Mutations in an antibody Fv designed against a DUF1840 domain-containing protein

The starting design is an antibody Fv set against a largely helical site on a DUF1840 domain-containing protein from Burkholderiales. All structures and binding effects described here come from computational prediction, with none measured at the bench. Residues are numbered sequentially along each chain, without an antibody numbering scheme.

Target sequence: MLYKFKSKATGDLIMLEPNGRRVLQLIGKSPDPTGIIQPAQMPAAIAALEAAVAQEEAEHKAAEQEAEAKGEKLPPKADTVSLRQRAVPFIDMLRRSEAAGHDVVWGV

Starting design: VH: EVQLVESGGGLVQPGGSLRLSCAASGFIFRLSQIHWVRQAPGKGLEWVASINLIVGSTSYADSVKGRFTISADTSKNTAYLQMNSLRAEDTAVYYCARQFDIYIRYWGQGTLVTVSS VL: DIQMTQSPSSLSASVGDRVTITCRASQSIYDFLAWYQQKPGKAPKLLIYSADKLQSGVPSRFSGSRSGTDFTLTISSLQPEDFATYYCQQADSSPRTFGQGTKVEIK

Predicted starting complex, target first:
């Protein structure tokens, strides 16, 4: 199943269900089939997503440094799409929606 | 360094009330999600309640709905668990824990609540 | 509610043994599963998140895997400090639910 996020400030953003559920949980929203993010909530949501992205990248970098120090390679990832790649379009939607004063909605 | 320090546990009679506190430091409290998880003596872990400070929402386990209230004071970086109508089965160590990403990552050391006559 | 069924409830093993603990979710939770270690008198400690990702500071002898709704924690070579109880937890839905725990005893 899919999440389709809509804003009058941007084009639609589509995510596979697990990706949408994770993103909503990262910003403190229940991963319900329908919902809304109001402009007043967007600064905190952006900050939460940016913090989660930074943490994932720091953990990956630390793992690379440890493996290099041991002369090893990291195992291949089963899923090659990073949180940054999934989150950046959503952060962009939130930033543009906040600037324009428009809600982000899904399931409607 | 993330720290969570629980306090307010103790002995209380059935039907009584108790308020637990969770003093937090080392992270942006107002952007966090805080959980209470309990563990009865010799038993496993049971999730109790959470508060999402990003959006101000709360959630509760069925076993405590209507009796427990989770809250927070962002000016004090402190979360609370108000426990009313306590029962013997509420006897447990209560942990305050901080979520990062979607996972509960950081735990306090717990505070013991004993509900006994 | 999502039931997490963990097995075995306890096991005994020697230092150096490979130890495997399993957890089954009653419905799809994707890879939204965490493993925790708890030593007596201490708070739980996160070991694995996203089913197979190692938390910072956790030794590489710990690993996690997923096959559908079945999840596995493996300790490749058991050490004396690995004496503990292990819990899985699903992070997909509220209420968050834990497995019953697996007590690992060192012979």
């Amino acid at each position: 199943m899919l999440y389709k996020f809509k804003s009058k400030a941007t084009g639609d953003l589509i995510m596979l269900e697990p990706n949408g559920r994770r993103v909503l949980q990262l910003i403190g929203k229940s991963p319900d089939p329908t919902g809304i993010i109001q402009p007043a909530q967007m600064p905190a949501a952006i900050a939460a997503l940016e913090a989660a992205v930074a943490q994932e990248e720091a953990e990956h970098k630390a793992a690379e440094q440890e493996a290099e120090a041991k002369g090893e390679k990291l195992p291949p990832k089963a899923d090659t799409v990073s949180l940054r790649q999934r989150a950046v379009p959503f952060i962009d939607m939130l930033r543009r929606s906040e600037a324009a004063g428009h809600d982000v909605v899904w399931g409607v | 360094e993330v720290q969570l320090v629980e306090s307010g546990g103790g002995l209380v009679q059935p039907g009584g009330s108790l308020r637990l506190s969770c003093a937090a430091s080392g992270f942006i409290f107002r952007l966090s999600q805080i959980h209470w998880v309990r563990q009865a003596p010799g038993k496993g872990l049971e999730w109790v309640a959470s508060i999402n400070l990003i959006v101000g929402s709360t959630s509760y386990a069925d076993s405590v709905k209507g009796r427990f209230t989770i809250s927070a004071d962002t000016s004090k970086n402190t979360a609370y668990l108000q426990m009313n109508s306590l029962r013997a089965e509420d006897t447990a160590v209560y942990y305050c824990a901080r979520q990062f990403d979607i996972y509960i990552r950081y735990w306090g050391q717990g505070t013991l609540v004993t509900v006994s006559s | 509610d999502i039931q997490m069924t963990q097995s075995p409830s306890s096991l005994s093993a020697s230092v150096g043994d490979r130890v495997t603990i399993t957890c089954r979710a009653s419905q799809s939770i994707y890879d939204f599963l965490a493993w925790y270690q708890q030593k007596p008198g201490k708070a739980p400690k996160l070991l694995i998140y996203s089913a197979d990702k190692l938390q910072s500071g956790v030794p590489s002898r710990f690993s996690g895997s997923r096959s559908g709704t079945d999840f596995t924690l493996t300790i490749s070579s058991l050490q004396p400090e690995d004496f503990a109880t292990y819990y899985c937890q699903q992070a997909d839905s509220s209420p968050r639910t834990f497995g019953q725990g697996t007590k690992v005893e060192i012979k």

The light chain meets target E17, P18, R21 and Q25, with light-chain Y30 and F32 lying over the proline and light-chain D92 forming a salt bridge to the arginine. In CDR-H3, heavy-chain D101 and R105 pair with target R22 and E59, heavy-chain I102 rests on target R22 and Q25, and heavy-chain F100 rests on target Q55. CDR-H2 covers target I27, G28, A44 and A48. Each round is compared with the parent sequence, the best design up to that point.

Round 1. Heavy-chain I54V ranks better than the starting design. Isoleucine at this CDR-H2 position touches target I27, A44 and A48, while valine keeps the alanines and leaves I27 to heavy-chain V55. Heavy-chain S57 gains a hydrogen bond to the target G28 backbone and heavy-chain I102 reaches target L26, although heavy-chain Q33 loses its bond to target Q25. The shorter side chain may let the loop settle more closely. I54V enters the parent sequence.

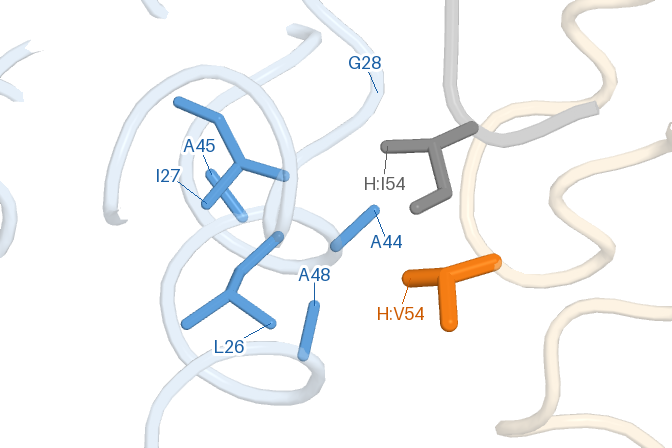
Heavy-chain I54V beside target L26, I27, G28, A44, A45 and A48, with the old side chain gray, the new one orange and target residues blue, as in all close-ups. The close-ups each come from a single predicted structure, whose polar contacts are dashed; the discussion ignores those that don't recur across predictions.

Round 2. With heavy-chain Q99A and light-chain D92T, computed binding goes down sharply. Position 99 in CDR-H3 has no persistent target contact as either residue. In CDR-L3, threonine keeps the backbone hydrogen bonds to target R21 and Q25 but replaces the R21 salt bridge with a neutral hydrogen bond. Light-chain S93 also releases R21, and light-chain S56 and G57 release target E66. The lost charge pair is a plausible cause, though Q99A could alter the loop's shape. Neither mutation is kept.

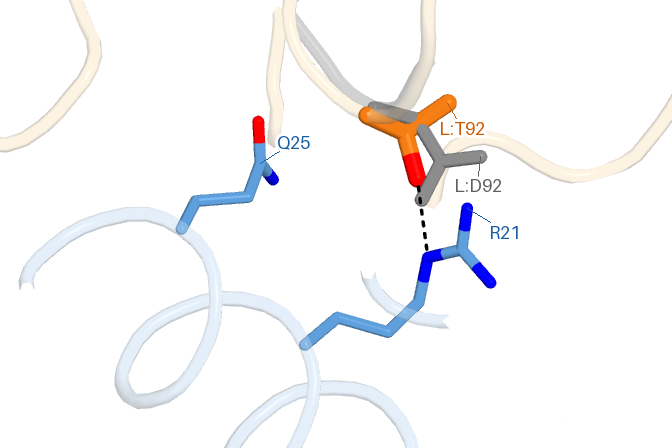
Light-chain D92T with target R21 and Q25.

Round 3. Heavy-chain D101R with light-chain D92R scores far below the parent sequence. The original aspartates form salt bridges with target R22 and R21, respectively, and the variant cannot be placed reliably on the target. Putting positive charges opposite these arginines probably causes repulsion, even though heavy-chain position 101 also lies near the acidic target E56. Both aspartates stay.

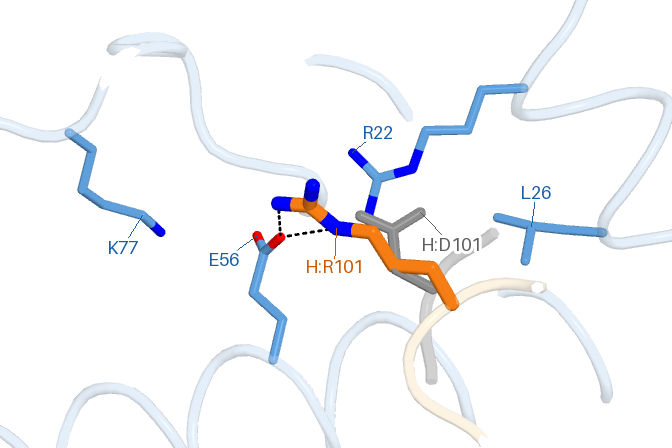
Heavy-chain D101R with target R22, L26, E56 and K77.

Round 4. Light-chain Y30E is predicted to destabilize the complex severely. The CDR-L1 tyrosine lies across target E17, P18 and R21 and hydrogen-bonds to E17, whereas the glutamate variant has no dependable binding arrangement. Glutamate might in principle pair with R21, but it removes the ring and brings negative charge toward E17, either of which could be costly. It is discarded.

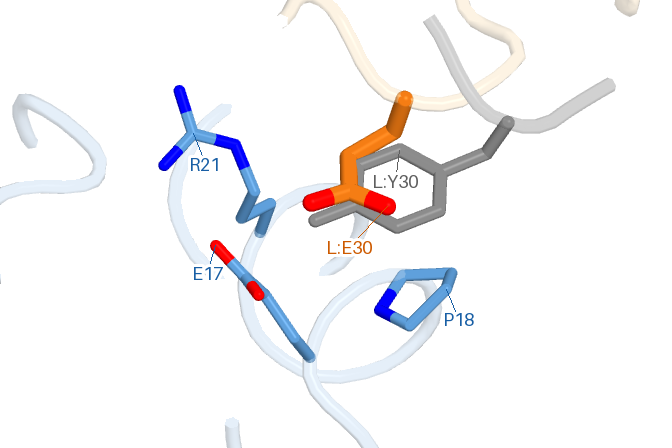
Light-chain Y30E with target E17, P18 and R21.

Round 5. Computed binding goes up with heavy-chain N52H and light-chain Y30F. Histidine in CDR-H2 retains the asparagine's contact with target G28 and adds a hydrogen bond to the target L26 backbone. Phenylalanine gives up the hydrogen bond to target E17 but still covers E17, P18 and R21, suggesting that the ring matters more than the hydroxyl. Heavy-chain V55 leaves target G28, and light-chain G57 loses its bond to target E66. The gain cannot be assigned to either mutation alone, and both are carried forward.

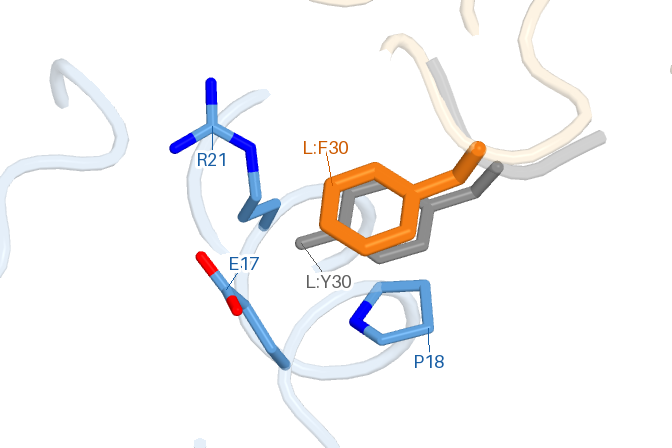
Light-chain Y30F with target E17, P18 and R21.

Round 6. Heavy-chain I102P ranks far worse than the parent sequence. Isoleucine here sits against target R22, Q25 and L26, and with proline the position of the Fv becomes uncertain. Proline has less reach, lacks a backbone NH and restricts backbone angles, so it may both empty this site and distort CDR-H3. Isoleucine is retained.

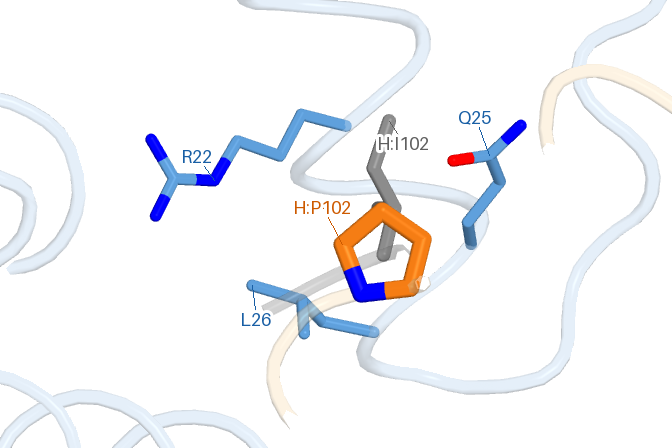
Heavy-chain I102P with target R22, Q25 and L26.

Round 7. The heavy-chain V55L/R105H variant scores below the parent sequence. Leucine in CDR-H2 trades the valine's contact with target A44 for target G28, K29 and Q41. Histidine in CDR-H3 makes no lasting target contact, so the salt bridge to target E59 disappears, along with the hydrogen bond from heavy-chain Y106 to that glutamate. Histidine is shorter than arginine and mostly neutral, making this loss a likely contributor, although the leucine may share the cost. Both are dropped.

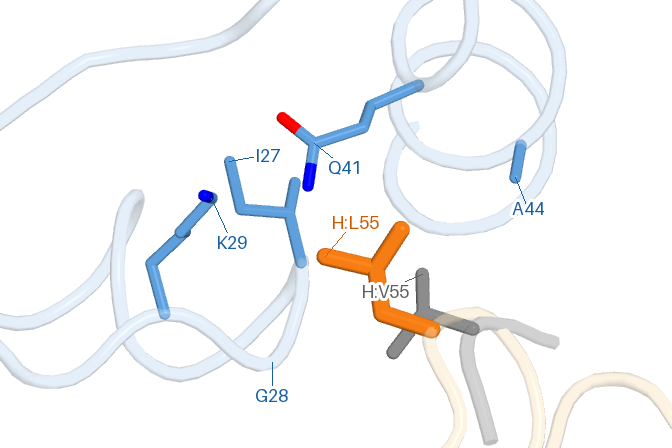
Heavy-chain V55L with target I27, G28, K29, Q41 and A44.

Round 8. Light-chain F30L sends computed binding down. Leucine touches the same target residues as phenylalanine, E17, P18 and R21, but light-chain S93 and the light-chain D92 backbone lose their hydrogen bonds to R21. Heavy-chain S57 also loses its bond to target G28. A flat ring may fit the proline and support the arginine better than a branched aliphatic group does. Phenylalanine stays.

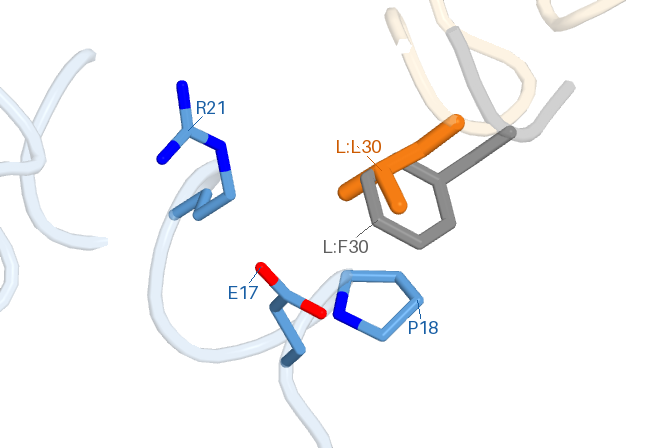
Light-chain F30L with target E17, P18 and R21.

Round 9. Heavy-chain D101E/I102S is predicted to destabilize the complex greatly. The parent's aspartate pairs with target R22 and its isoleucine covers target R22, Q25 and L26, but the variant yields no trustworthy placement. Serine removes most of that nonpolar surface, while glutamate extends a negative charge that already lies near target E56. Their separate effects are unresolved, and neither is adopted.

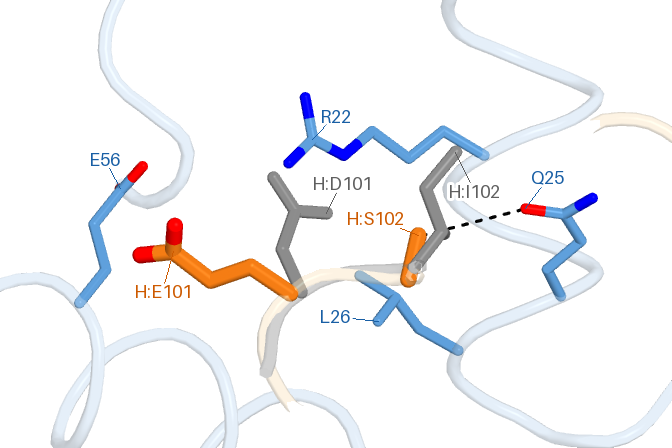
Heavy-chain D101E/I102S with target R22, Q25, L26 and E56.

Round 10. Heavy-chain H52K combined with light-chain D92N ranks far worse. The binding geometry is too uncertain to assign new contacts. Lysine replaces the ring that touches target G28 and hydrogen-bonds to the target L26 backbone, and asparagine preserves the aspartate's shape without the charge that pairs with target R21. Either change could explain the decline, and the parent sequence stands.

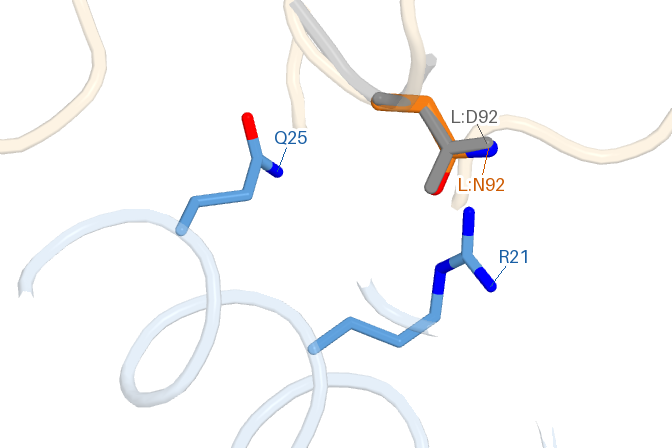
Light-chain D92N, laid onto the parent's pose, with target R21 and Q25.

Round 11. Heavy-chain D101W scores far below the parent sequence. Tryptophan abandons the salt bridge with target R22 and instead contacts target L26 and L83. Nonpolar surface is evidently within reach, but the large, rigid indole may fit it too poorly to repay the lost charge pair. The mutation is not kept.

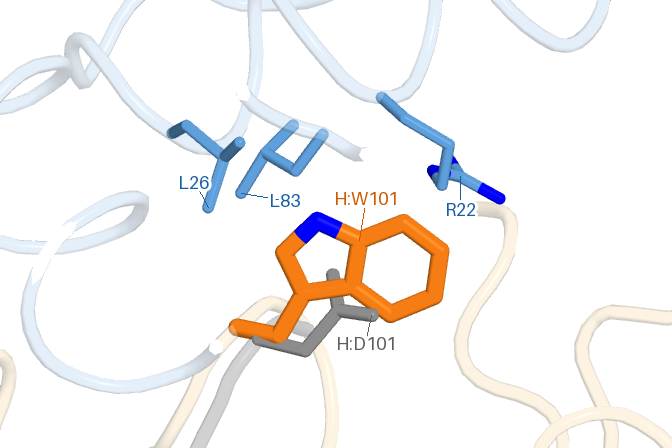
Heavy-chain D101W with target R22, L26 and L83.

Round 12. Heavy-chain D101L/I102L is predicted to stabilize the complex. Leucine at 101 also gives up the target R22 salt bridge, but it removes the like charge near target E56, lies against target A52 and E56, and hydrogen-bonds through its backbone to target Q55. Leucine at 102 keeps the isoleucine's contacts with target R22, Q25 and L26. The heavy-chain Q99 backbone now bonds to target Q55 and light-chain Y49 meets target E59, while hydrogen bonds from heavy-chain Y106 and light-chain A91 are lost. A moderately sized nonpolar residue seems to suit position 101, though the mutations are not tested separately. Both join the parent sequence.

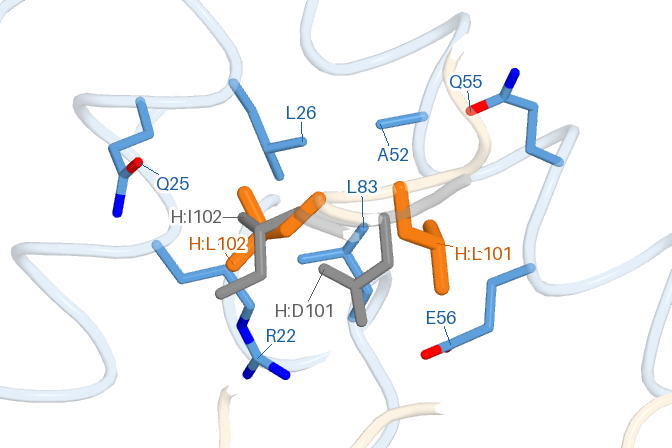
Heavy-chain D101L/I102L with target R22, Q25, L26, A52, Q55, E56 and L83.

Round 13. Computed binding goes down steeply for heavy-chain F100Y with light-chain F30M. Tyrosine in CDR-H3 keeps the contacts with target Q55 and E59 and adds target E56, while methionine still touches target E17, P18 and R21. Hydrogen bonds from the heavy-chain L101 backbone to target Q55 and from heavy-chain S57 to target G28 are lost. Removing the light-chain ring may hurt, as in round 8, but the contacts do not account for so large a drop. Both phenylalanines remain.

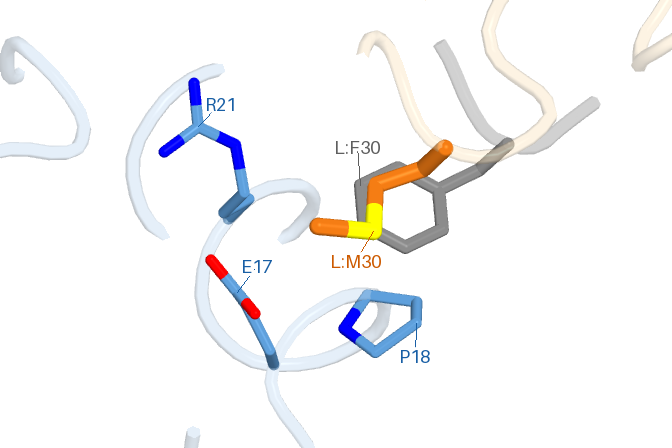
Light-chain F30M with target E17, P18 and R21.

Round 14. Heavy-chain S57K with light-chain S56R ranks about level with the parent sequence. Lysine preserves the serine's hydrogen bond to the target G28 backbone. Arginine in CDR-L2 exchanges hydrogen bonds to target E59 for salt bridges with target E59 and E66, and lies along target A62 and A63. Meanwhile, heavy-chain H52 and V55 leave target G28, and heavy-chain Q99 loses its bond to target Q55. These losses may offset the new charge pairs, which may also be worth little if exposed to water. The serines are retained.

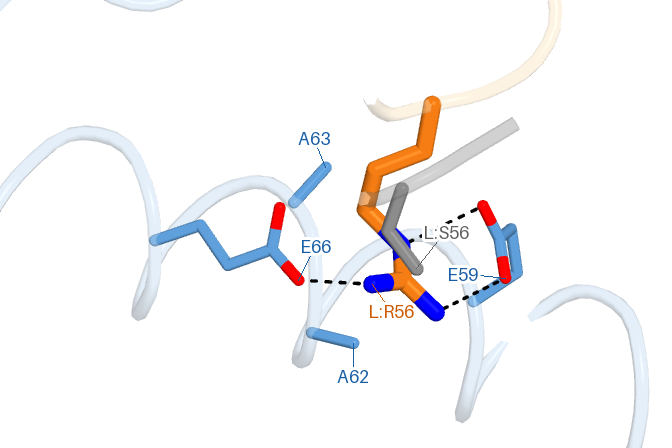
Light-chain S56R with target E59, A62, A63 and E66.

Round 15. Heavy-chain L101V together with light-chain A91P scores below the parent sequence. Valine keeps the backbone bond to target Q55 and the contact with target E56 but no longer reaches target A52. Proline in CDR-L3, like the alanine it replaces, only grazes target Q25. Heavy-chain Q99 and S57 lose their hydrogen bonds to the target. Valine may be too short here, although the proline could also strain its loop. Neither is carried forward.

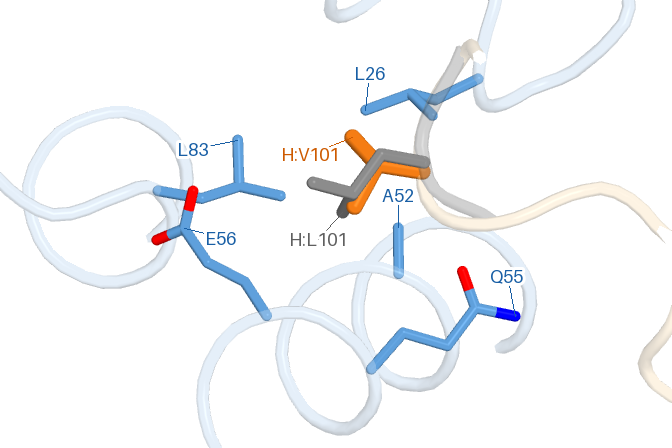
Heavy-chain L101V with target L26, A52, Q55, E56 and L83.

Round 16. Heavy-chain L101E with light-chain D92S is predicted to destabilize the complex. Glutamate loses the leucine's packing and its backbone bond to target Q55, and returns a negative charge near target E56 without restoring the target R22 salt bridge. Serine hydrogen-bonds to target R21 but lacks the aspartate's salt bridge and its backbone bond to target Q25. Both changes plausibly worsen the charge match, and both are discarded.

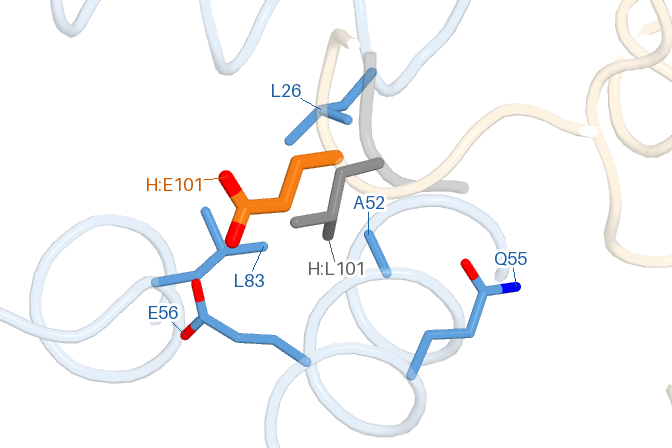
Heavy-chain L101E with target L26, A52, Q55, E56 and L83.

The best design overall is the one from round 12, carrying heavy-chain N52H/I54V/D101L/I102L and light-chain Y30F. It ranks far better than the starting design, and its interface is predicted with confidence.

Final design: VH: EVQLVESGGGLVQPGGSLRLSCAASGFIFRLSQIHWVRQAPGKGLEWVASIHLVVGSTSYADSVKGRFTISADTSKNTAYLQMNSLRAEDTAVYYCARQFLLYIRYWGQGTLVTVSS VL: DIQMTQSPSSLSASVGDRVTITCRASQSIFDFLAWYQQKPGKAPKLLIYSADKLQSGVPSRFSGSRSGTDFTLTISSLQPEDFATYYCQQADSSPRTFGQGTKVEIK

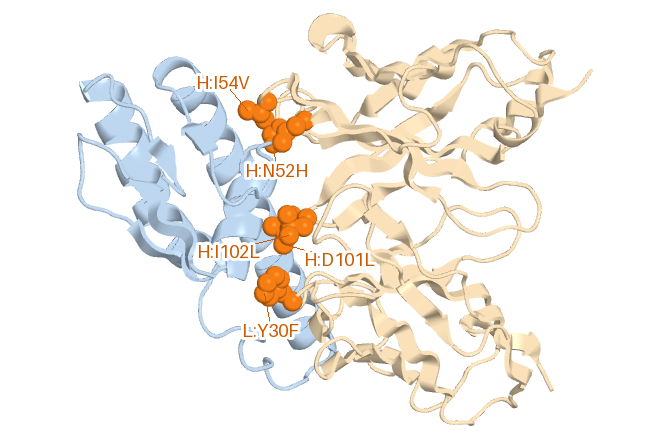
The whole final complex, with the target pale blue, the binder pale orange and side chains that differ from the start shown as orange spheres.

Against this target, the predictions favor closely fitted nonpolar side chains in the heavy-chain loops. These are leucine at heavy-chain 101 against target A52 and E56, leucine at heavy-chain 102 against target R22, Q25 and L26, and valine at heavy-chain 54 over target A44 and A48. They also favor an aromatic ring at light-chain 30 across target E17, P18 and R21. The preferred polar partners are light-chain D92 for target R21, heavy-chain R105 for target E59 and heavy-chain H52 for the target L26 backbone. Support for these, and for the leucines, comes from paired mutations.

The clearest things to avoid, each tested alone, are glutamate or leucine at light-chain 30, proline at heavy-chain 102 and tryptophan at heavy-chain 101. Every variant that replaces light-chain D92 or introduces a new charged residue at heavy-chain 101 also ranks worse, and the variant with extra salt bridges to target E59 and E66 brings no net predicted gain.